# A minibinder against the antitoxin HigA

A phenylalanine lies on a helix of HigA, the bacterial addiction module antidote protein, with a glycine and an isoleucine about one turn away. Glutamates border this nonpolar patch, and the protein's N-terminal tail runs nearby. This surface is the target for a helical minibinder of 93 residues.

Target sequence: MKKIPNVHPGEILYEEFLLPMNITAYRLAKETKLNPTRISEIIHGKRGISADTALRFSKFFGNSVEFWMGIQDEYEIREERERISSELKEIKNYKELINA

Starting binder sequence: MEELEELLKKARELAKKSEDEKQREFYAKQIEKLGSKIPEVVASGDEELLKELEELKEELEKILENPDFDKAIKKLKTVLFMYVGDFNAKLNQ

Modelled complex:
């Protein structure tokens, strides 16, 4: 059995888009009208991709907004599931409470 | 398109090597979602979408040939999100 790594969207942005296309973080920020600091934070895993950013990336790269939102959502859900797993086990579905 | 379906089956088996049940479920669902779009793309006759199917086939072949599990599965996630999203958006024009 293998553990699948939880890849931050910024790593995907950098490795799958910027590097192969020879696009700098600075140029991406300029072309998408975003602050270069925000792009740097995304690439380094310090900031997620908001809907606003996803729309701008979708326009610039030509892929779907669903791509950017999907990889962000999957990353966050996995991180939170791991972080709060014990608390989640204690939360009961409302159907379990109705018939109690 | 039989070849693409075979590649998706192999991709599902690659993802089954994960020790995390939720991750196995995630990949299975995304692969099923992608597979369900393939007949719609073929039926559309859209030349751009048909070209994307060929690109998808090439990406899956590269993923399945990669001996590094961590790199292969990371690329698979990217490919699944990209093509499911793209087909979904373009078929719902």
């Amino acid at each position: 059995m293998k553990k699948i790594p939880n890849v931050h969207p910024g790593e995907i942005l950098y490795e799958e888009f910027l590097l192969p296309m020879n696009i700098t973080a600075y140029r991406l920020a300029k072309e998408t009208k975003l602050n270069p600091t925000r792009i740097s934070e995304i690439i380094h895993g310090k900031r997620g991709i908001s809907a606003d950013t996803a729309l701008r990336f979708s326009k610039f790269f030509g892929n779907s907004v669903e791509f950017w939102m999907g990889i962000q959502d999957e990353y966050e859900i996995r991180e939170e599931r791991e972080r709060i797993s014990s608390e989640l086990k204690e939360i009961k579905n409302y159907k379990e409470l109705i018939n109690a | 398109m039989e070849e693409l379906e075979e590649l998706l089956k192999k991709a599902r088996e690659l993802a089954k090597k994960s020790e995390d049940e939720k991750q196995r479920e995630f990949y299975a669902k995304q692969i099923e979602k992608l597979g369900s779009k393939i007949p719609e793309v073929v039926a559309s006759g859209d030349e751009e979408l048909l070209k994307e199917l060929e690109e998808l086939k090439e990406e899956l072949e590269k993923i399945l040939e990669n001996p590094d599990f961590d790199k292969a599965i990371k690329k698979l996630k990217t490919v699944l999100f990209m093509y499911v999203g793209d087909f979904n958006a373009k078929l719902n024009q």

Nothing here has been assayed: the structures and all effects on binding are a model's predictions. Each trial makes one or more swaps in the incumbent, the best design so far, and is judged against it.

In the starting model, the binder's fourth helix lays T78, F81 and M82 against that phenylalanine, target F67. The loop after its first helix follows the target's tail, and its second helix meets target E74, R78 and R81.

## The acidic rim and the binder's loop

In trial 1, K74H makes for a worse predicted binder against the target. The original lysine rests on target V7 and forms salt bridges with target E11 and E15, whereas the histidine variant cannot be placed reliably. Histidine is shorter and mostly uncharged at neutral pH, so it probably lacks both the reach and the charge to serve the two glutamates. The starting design stays.

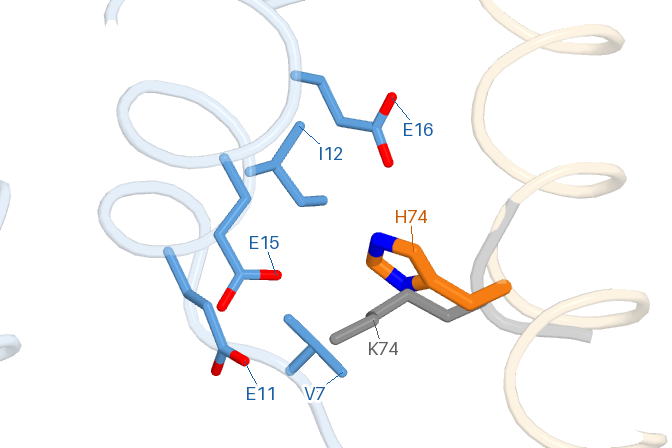
K74H beside target V7, E11, E15 and E16, with the old side chain in gray, the new one in orange and target residues in blue. These views use one predicted model apiece and draw its polar contacts as dashes; the discussion ignores those that don't recur across predictions.

In trial 2, modelled engagement of the target intensifies with S18I. This loop position touches target I4 both before and after the swap. The likely gain lies in the quality of that contact, since an isoleucine offers another isoleucine more nonpolar surface than a small, polar serine can. S18I is carried forward.

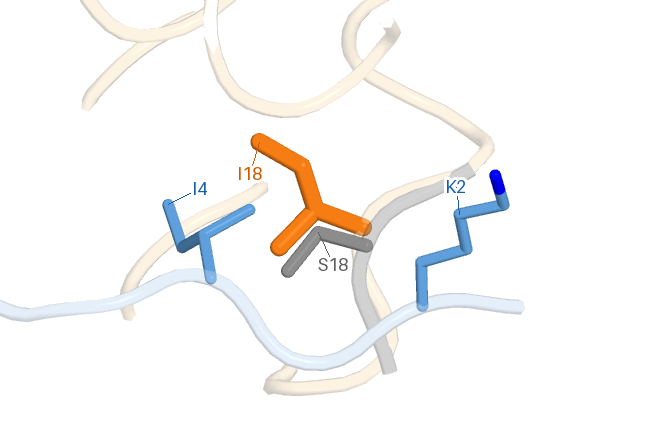
S18I with target K2 and I4.

## The nonpolar patch and the second helix

Trial 3 combines Y27V+F81Y, which on this prediction would make binding far weaker. In the incumbent, binder Y27 leans on target I4, while binder F81 covers target F67, G70, I71 and E74. The variant has no dependable bound arrangement. Valine may fall short of I4, and the added hydroxyl may suit the patch poorly, but the trial cannot apportion the loss. Neither swap is kept.

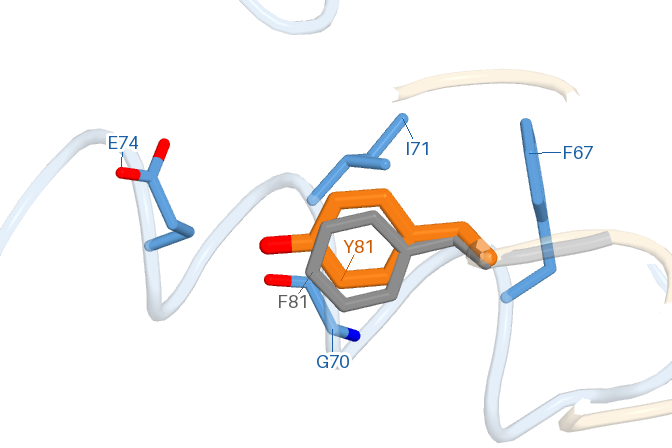
F81Y, laid onto the earlier design's pose, with target F67, G70, I71 and E74.

With F81E in place in trial 4, the binder appears to underperform the incumbent by a wide margin. The model no longer settles on a complex. Glutamate would replace the aromatic ring with a charge that is costly to bury, next to the like charge of target E74, and either effect could explain the loss.

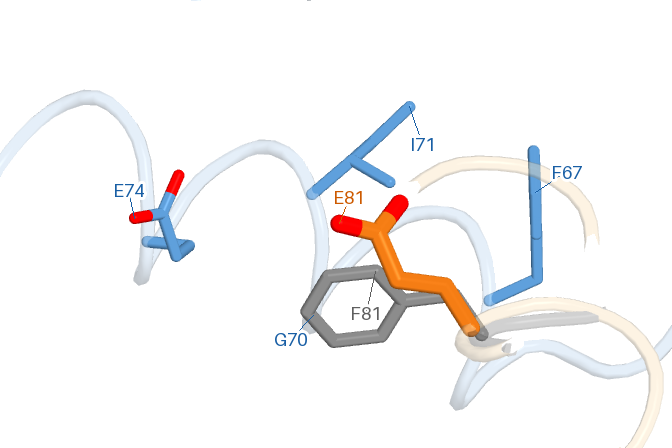
F81E, superimposed on the earlier design's pose, with target F67, G70, I71 and E74.

In silico, the R24W swap of trial 5 should lower affinity for the target. The binder's arginine only grazes target M1, and the tryptophan finds no lasting partner. Elsewhere, binder T78 gains a contact with target E16. These small shifts do not explain the decline, and R24 stays.

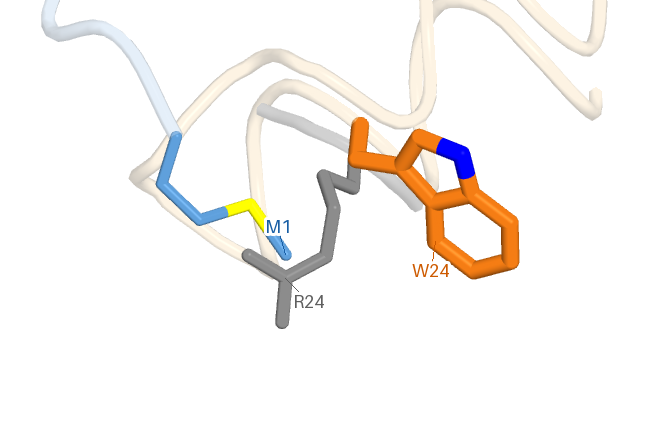
R24W near target M1.

Trial 6 makes the swap F81R, and the computed verdict is a binder likely far looser than the incumbent. The phenylalanine's contacts with the patch give way to a complex too uncertain to interpret. A positive side chain might seem a good partner for target E74, yet both signs of charge fare badly here. That suggests the position depends on nonpolar packing.

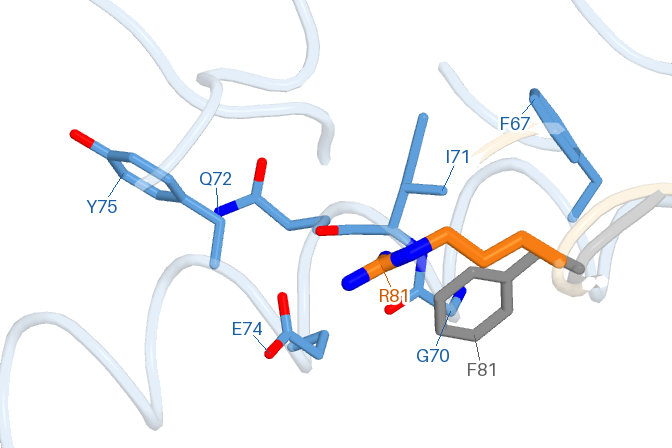
F81R, laid onto the earlier design's pose, with target F67, G70, I71, Q72, E74 and Y75.

In trial 7, K22E makes for an essentially unchanged binder in the model. The binder's lysine lies against target R81, and glutamate keeps that contact while adding a salt bridge. An ion pair can be worth little when water already solvates both partners well, which may be the case here. The incumbent is retained.

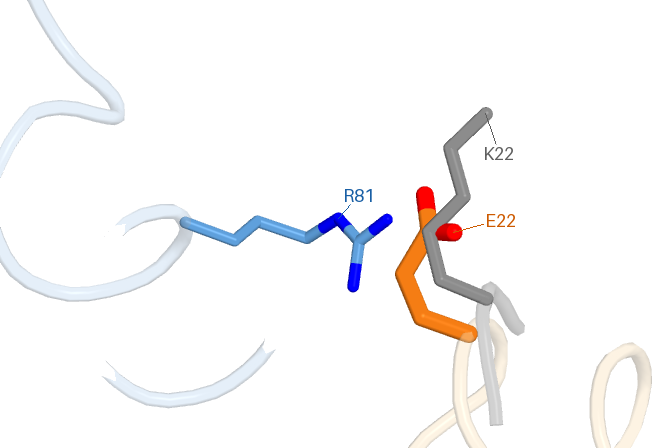
K22E beside target R81.

In trial 8, predicted engagement of the target wanes sharply with M82I. The binder's methionine reaches target F17, N63 and F67, but the isoleucine variant yields no trustworthy placement. Both side chains are nonpolar and similar in volume, so shape is the probable difference. Methionine is long and flexible enough to fit around aromatic rings, whereas isoleucine carries its bulk close to the backbone.

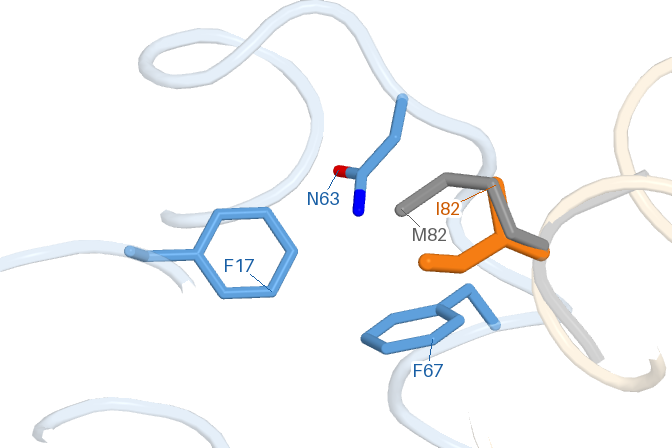
M82I, set onto the earlier design's pose, with target F17, N63 and F67.

Trial 9 introduces K22W, which on this prediction would leave binding much the same. Tryptophan rests against target R81, as the lysine does. Positive, negative and aromatic side chains thus perform about equally, which suggests that this contact asks little of the binder's chemistry. The incumbent still carries S18I alone.

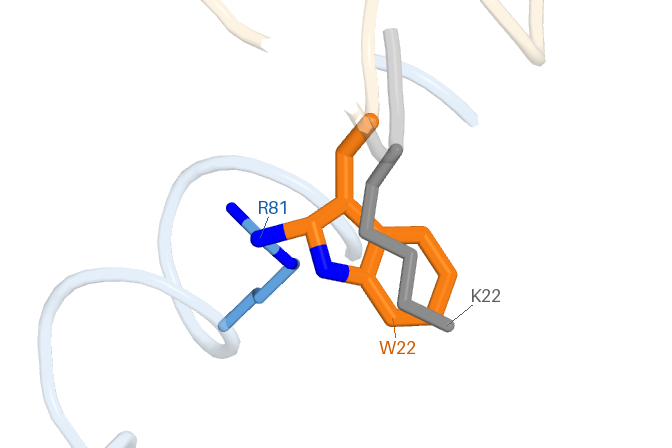
K22W beside target R81.

## The N-terminal tail and its surroundings

With K17E in place in trial 10, the binder is predicted to outbind the incumbent. Binder position 17, on the first helix, keeps its backbone hydrogen bond to the backbone of target K2, and the glutamate adds a salt bridge to that lysine. The swap also removes a positive charge from beside a lysine-bearing tail, so relief of repulsion may matter at least as much as the new pair. K17E joins S18I in the incumbent.

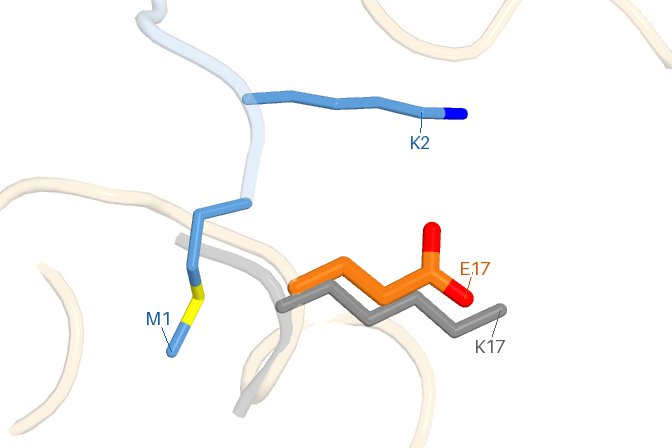
K17E with target M1 and K2.

In silico, F69V in trial 11 should greatly lower affinity. From the fourth helix, binder F69 presses against target K2 and I4, and with valine there the model finds no convincing complex. A plausible reading is that the broad ring gives the tail a surface to lie on, which the much smaller valine cannot supply.

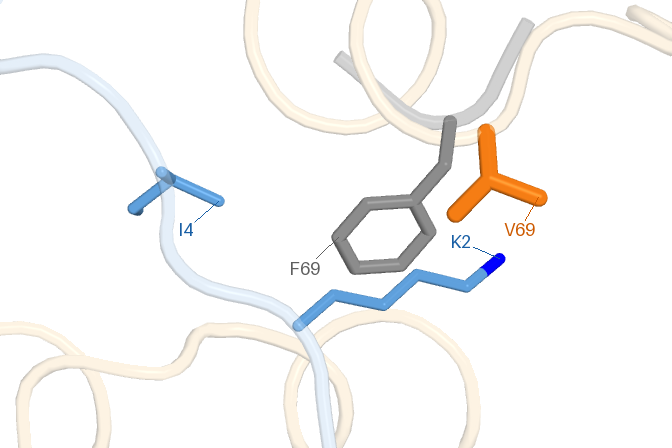
F69V, laid onto the earlier design's pose, with target K2 and I4.

Trial 12 pairs E17Q+F81Y, and the binder is expected to be far looser than the incumbent. Glutamine preserves the backbone hydrogen bond with target K2 but gives up the salt bridge. Tyrosine still covers target F67, G70, I71 and E74, and it adds a hydrogen bond to the backbone of G70. Meanwhile binder F69 loses touch with target I4.

Both variants containing F81Y fare very badly, which casts suspicion on the hydroxyl, although neither isolates it. A new hydrogen bond is no guarantee of a gain, because a polar group must shed water to form it. Both swaps are set aside.

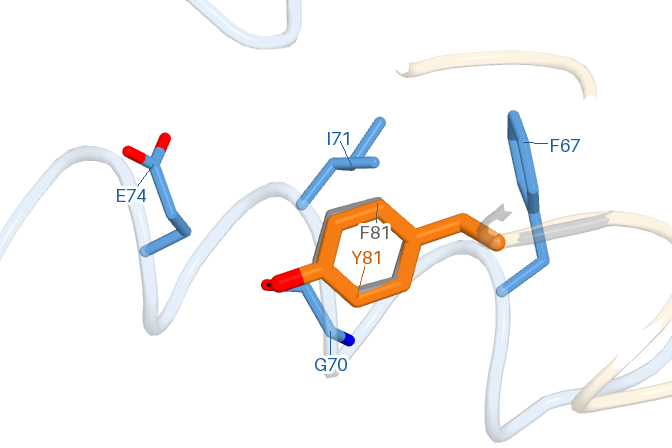
F81Y with target F67, G70, I71 and E74.

In trial 13, E17I makes for a binder of about the same predicted strength. The salt bridge to target K2 disappears, the backbone hydrogen bond remains, and the isoleucine settles against target M1 and K2. The ion pair therefore seems dispensable. Packing may compensate for it, or the main benefit of both glutamate and isoleucine may be the absence of lysine's charge. E17 stays.

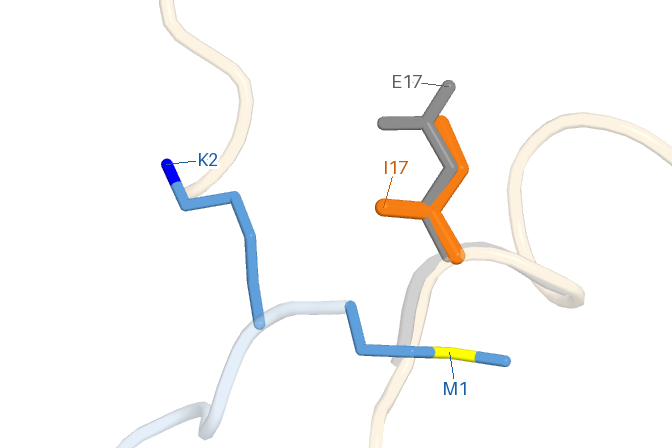
E17I with target M1 and K2.

In trial 14, computed engagement of the target persists largely unchanged with E19D. Either acid at this loop position touches target M1 and K2 and makes a backbone-to-backbone hydrogen bond with K2, and aspartate also contacts target K3. A main-chain bond need not depend on side-chain length, which may be why the shortening is tolerated. The incumbent keeps E19.

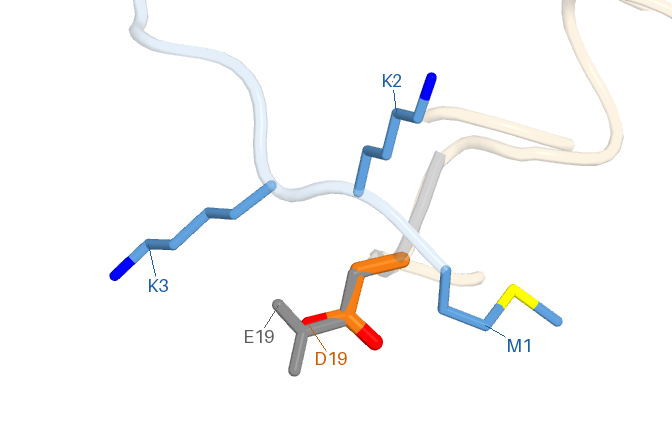
E19D with target M1, K2 and K3.

## Along the fourth helix

Trial 15 combines F26K+K77M, which on this prediction would make binding much weaker. In the incumbent, both positions converge on target E74: F26 packs against it from the second helix, and K77 adds packing and a salt bridge from the fourth. The variant cannot be positioned with confidence. The swaps in effect move a positive charge between helices and remove a ring, so the geometry around E74 may matter, but their separate costs are unknown.

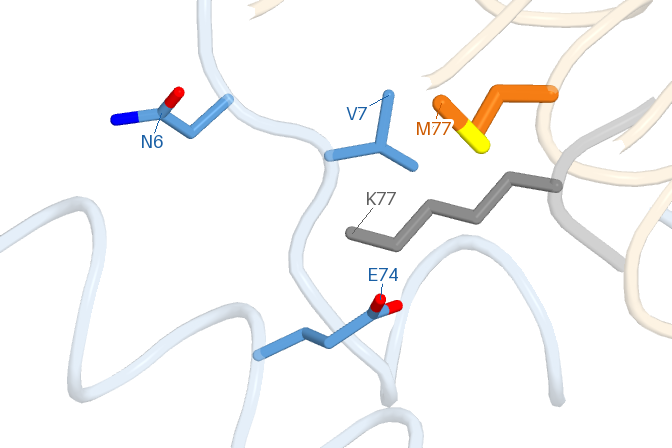
K77M with target N6, V7 and E74.

With T78V in place in trial 16, the modelled binder appears to outbind the incumbent. Threonine contacts target F67, while valine contacts target I12 and E16 as well. The two side chains have almost the same shape, with a methyl group standing in for a hydroxyl. The swap probably spares the cost of burying a polar group beside the aromatic ring while asking for little extra room. T78V is carried forward.

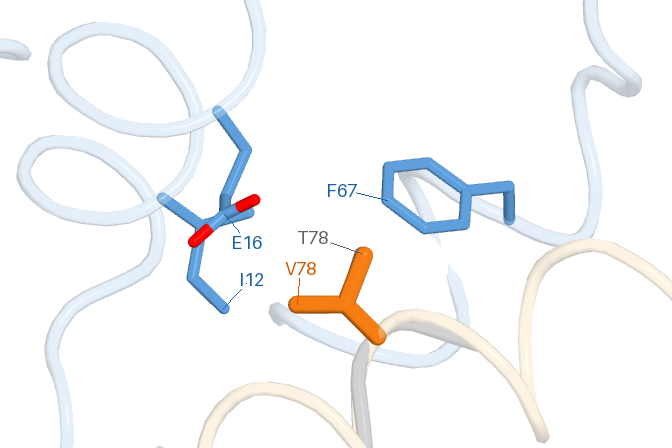
T78V with target I12, E16 and F67.

In silico, K22N+D70E in trial 17 should raise affinity for the target. Asparagine maintains the contact that binder position 22 makes with target R81. Binder D70 only brushes target K3, I4 and P5, whereas the longer glutamate rests on P5. The indifference of position 22 in earlier trials makes extra reach a tempting explanation, but neither swap is tested alone. Both enter the incumbent.

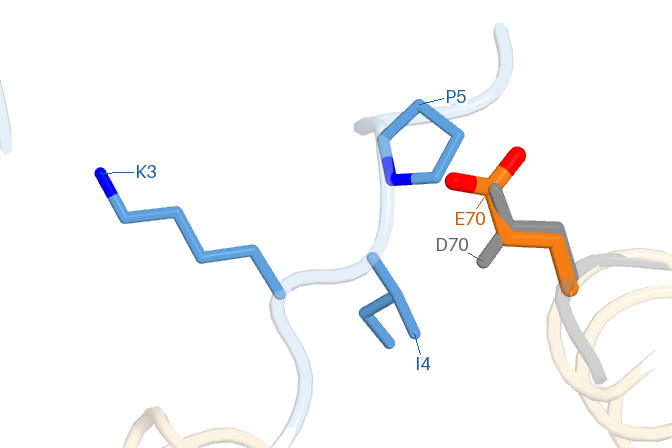
D70E with target K3, I4 and P5.

Trial 18 makes the swap G85W, and the prediction is a binder likely looser than the incumbent. The binder's glycine makes only glancing contact with target S64 and E66, and tryptophan lies against E66. The added contact does not itself account for the loss, though a bulky ring may fit poorly at this polar edge. G85 stays.

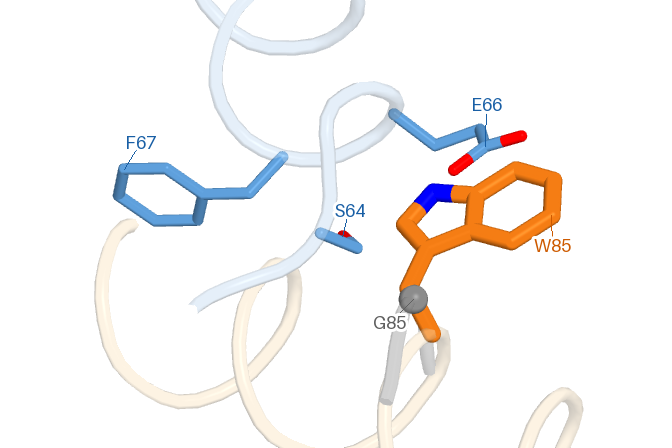
G85W with target S64, E66 and F67.

In trial 19, I18F+K74I makes for a worse predicted binder against the target. Phenylalanine still meets target I4, and the new isoleucine still meets target V7, but the salt bridges to target E11 and E15 are gone. Binder Q23 also loses contact with target I4, as does binder V78 with target E16. A cost from losing the lysine's charge would agree with K74H, although the larger loop residue may contribute too. Neither swap is kept.

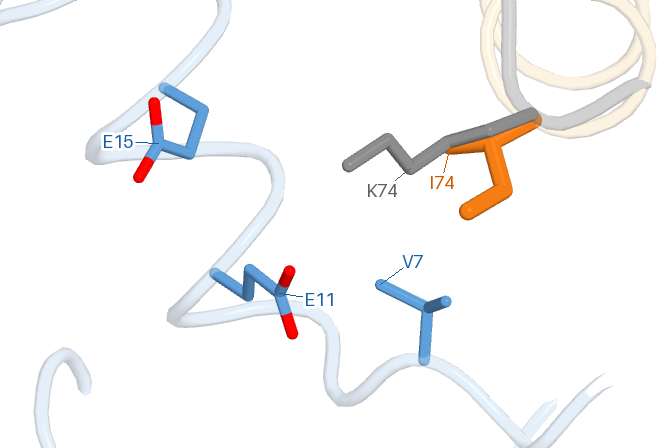
K74I with target V7, E11 and E15.

## The whole interface

The best design is the incumbent from trial 17, which carries K17E+S18I+K22N+D70E+T78V. It is predicted to bind far better than the starting design, and its interface is modelled with confidence.

Final binder sequence: MEELEELLKKARELAKEIEDENQREFYAKQIEKLGSKIPEVVASGDEELLKELEELKEELEKILENPDFEKAIKKLKVVLFMYVGDFNAKLNQ

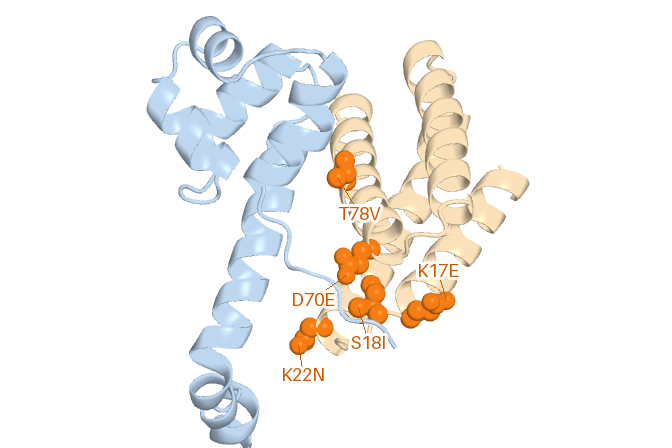
The final complex, with the target in pale blue, the binder in pale orange and the side chains that differ from the start as orange spheres.

The predictions favor a closely fitted nonpolar center around target F67, with phenylalanine at binder position 81, methionine at 82 and valine at 78. Around it, they favor keeping the binder's lysine at 74 for target E11 and E15, and the binder's F26 and K77, tested only together, for target E74.

Along the target's tail, the favored binder combines backbone hydrogen bonds to K2 with nonpolar support for I4, supplied by phenylalanine at binder position 69 and isoleucine at 18. Binder position 17 does better with glutamate or isoleucine than with lysine, and 19 accepts either acid. Position 22 tolerates varied side chains, and asparagine there is favored in combination with glutamate at 70.

The changes to avoid, on these predictions, are above all a charge at binder position 81, a branched isoleucine at 82 and a small side chain such as valine at 69. Tyrosine at 81 is suspect, while tryptophan at 24 or 85 and loss of the lysine at 74 are also expected to weaken binding.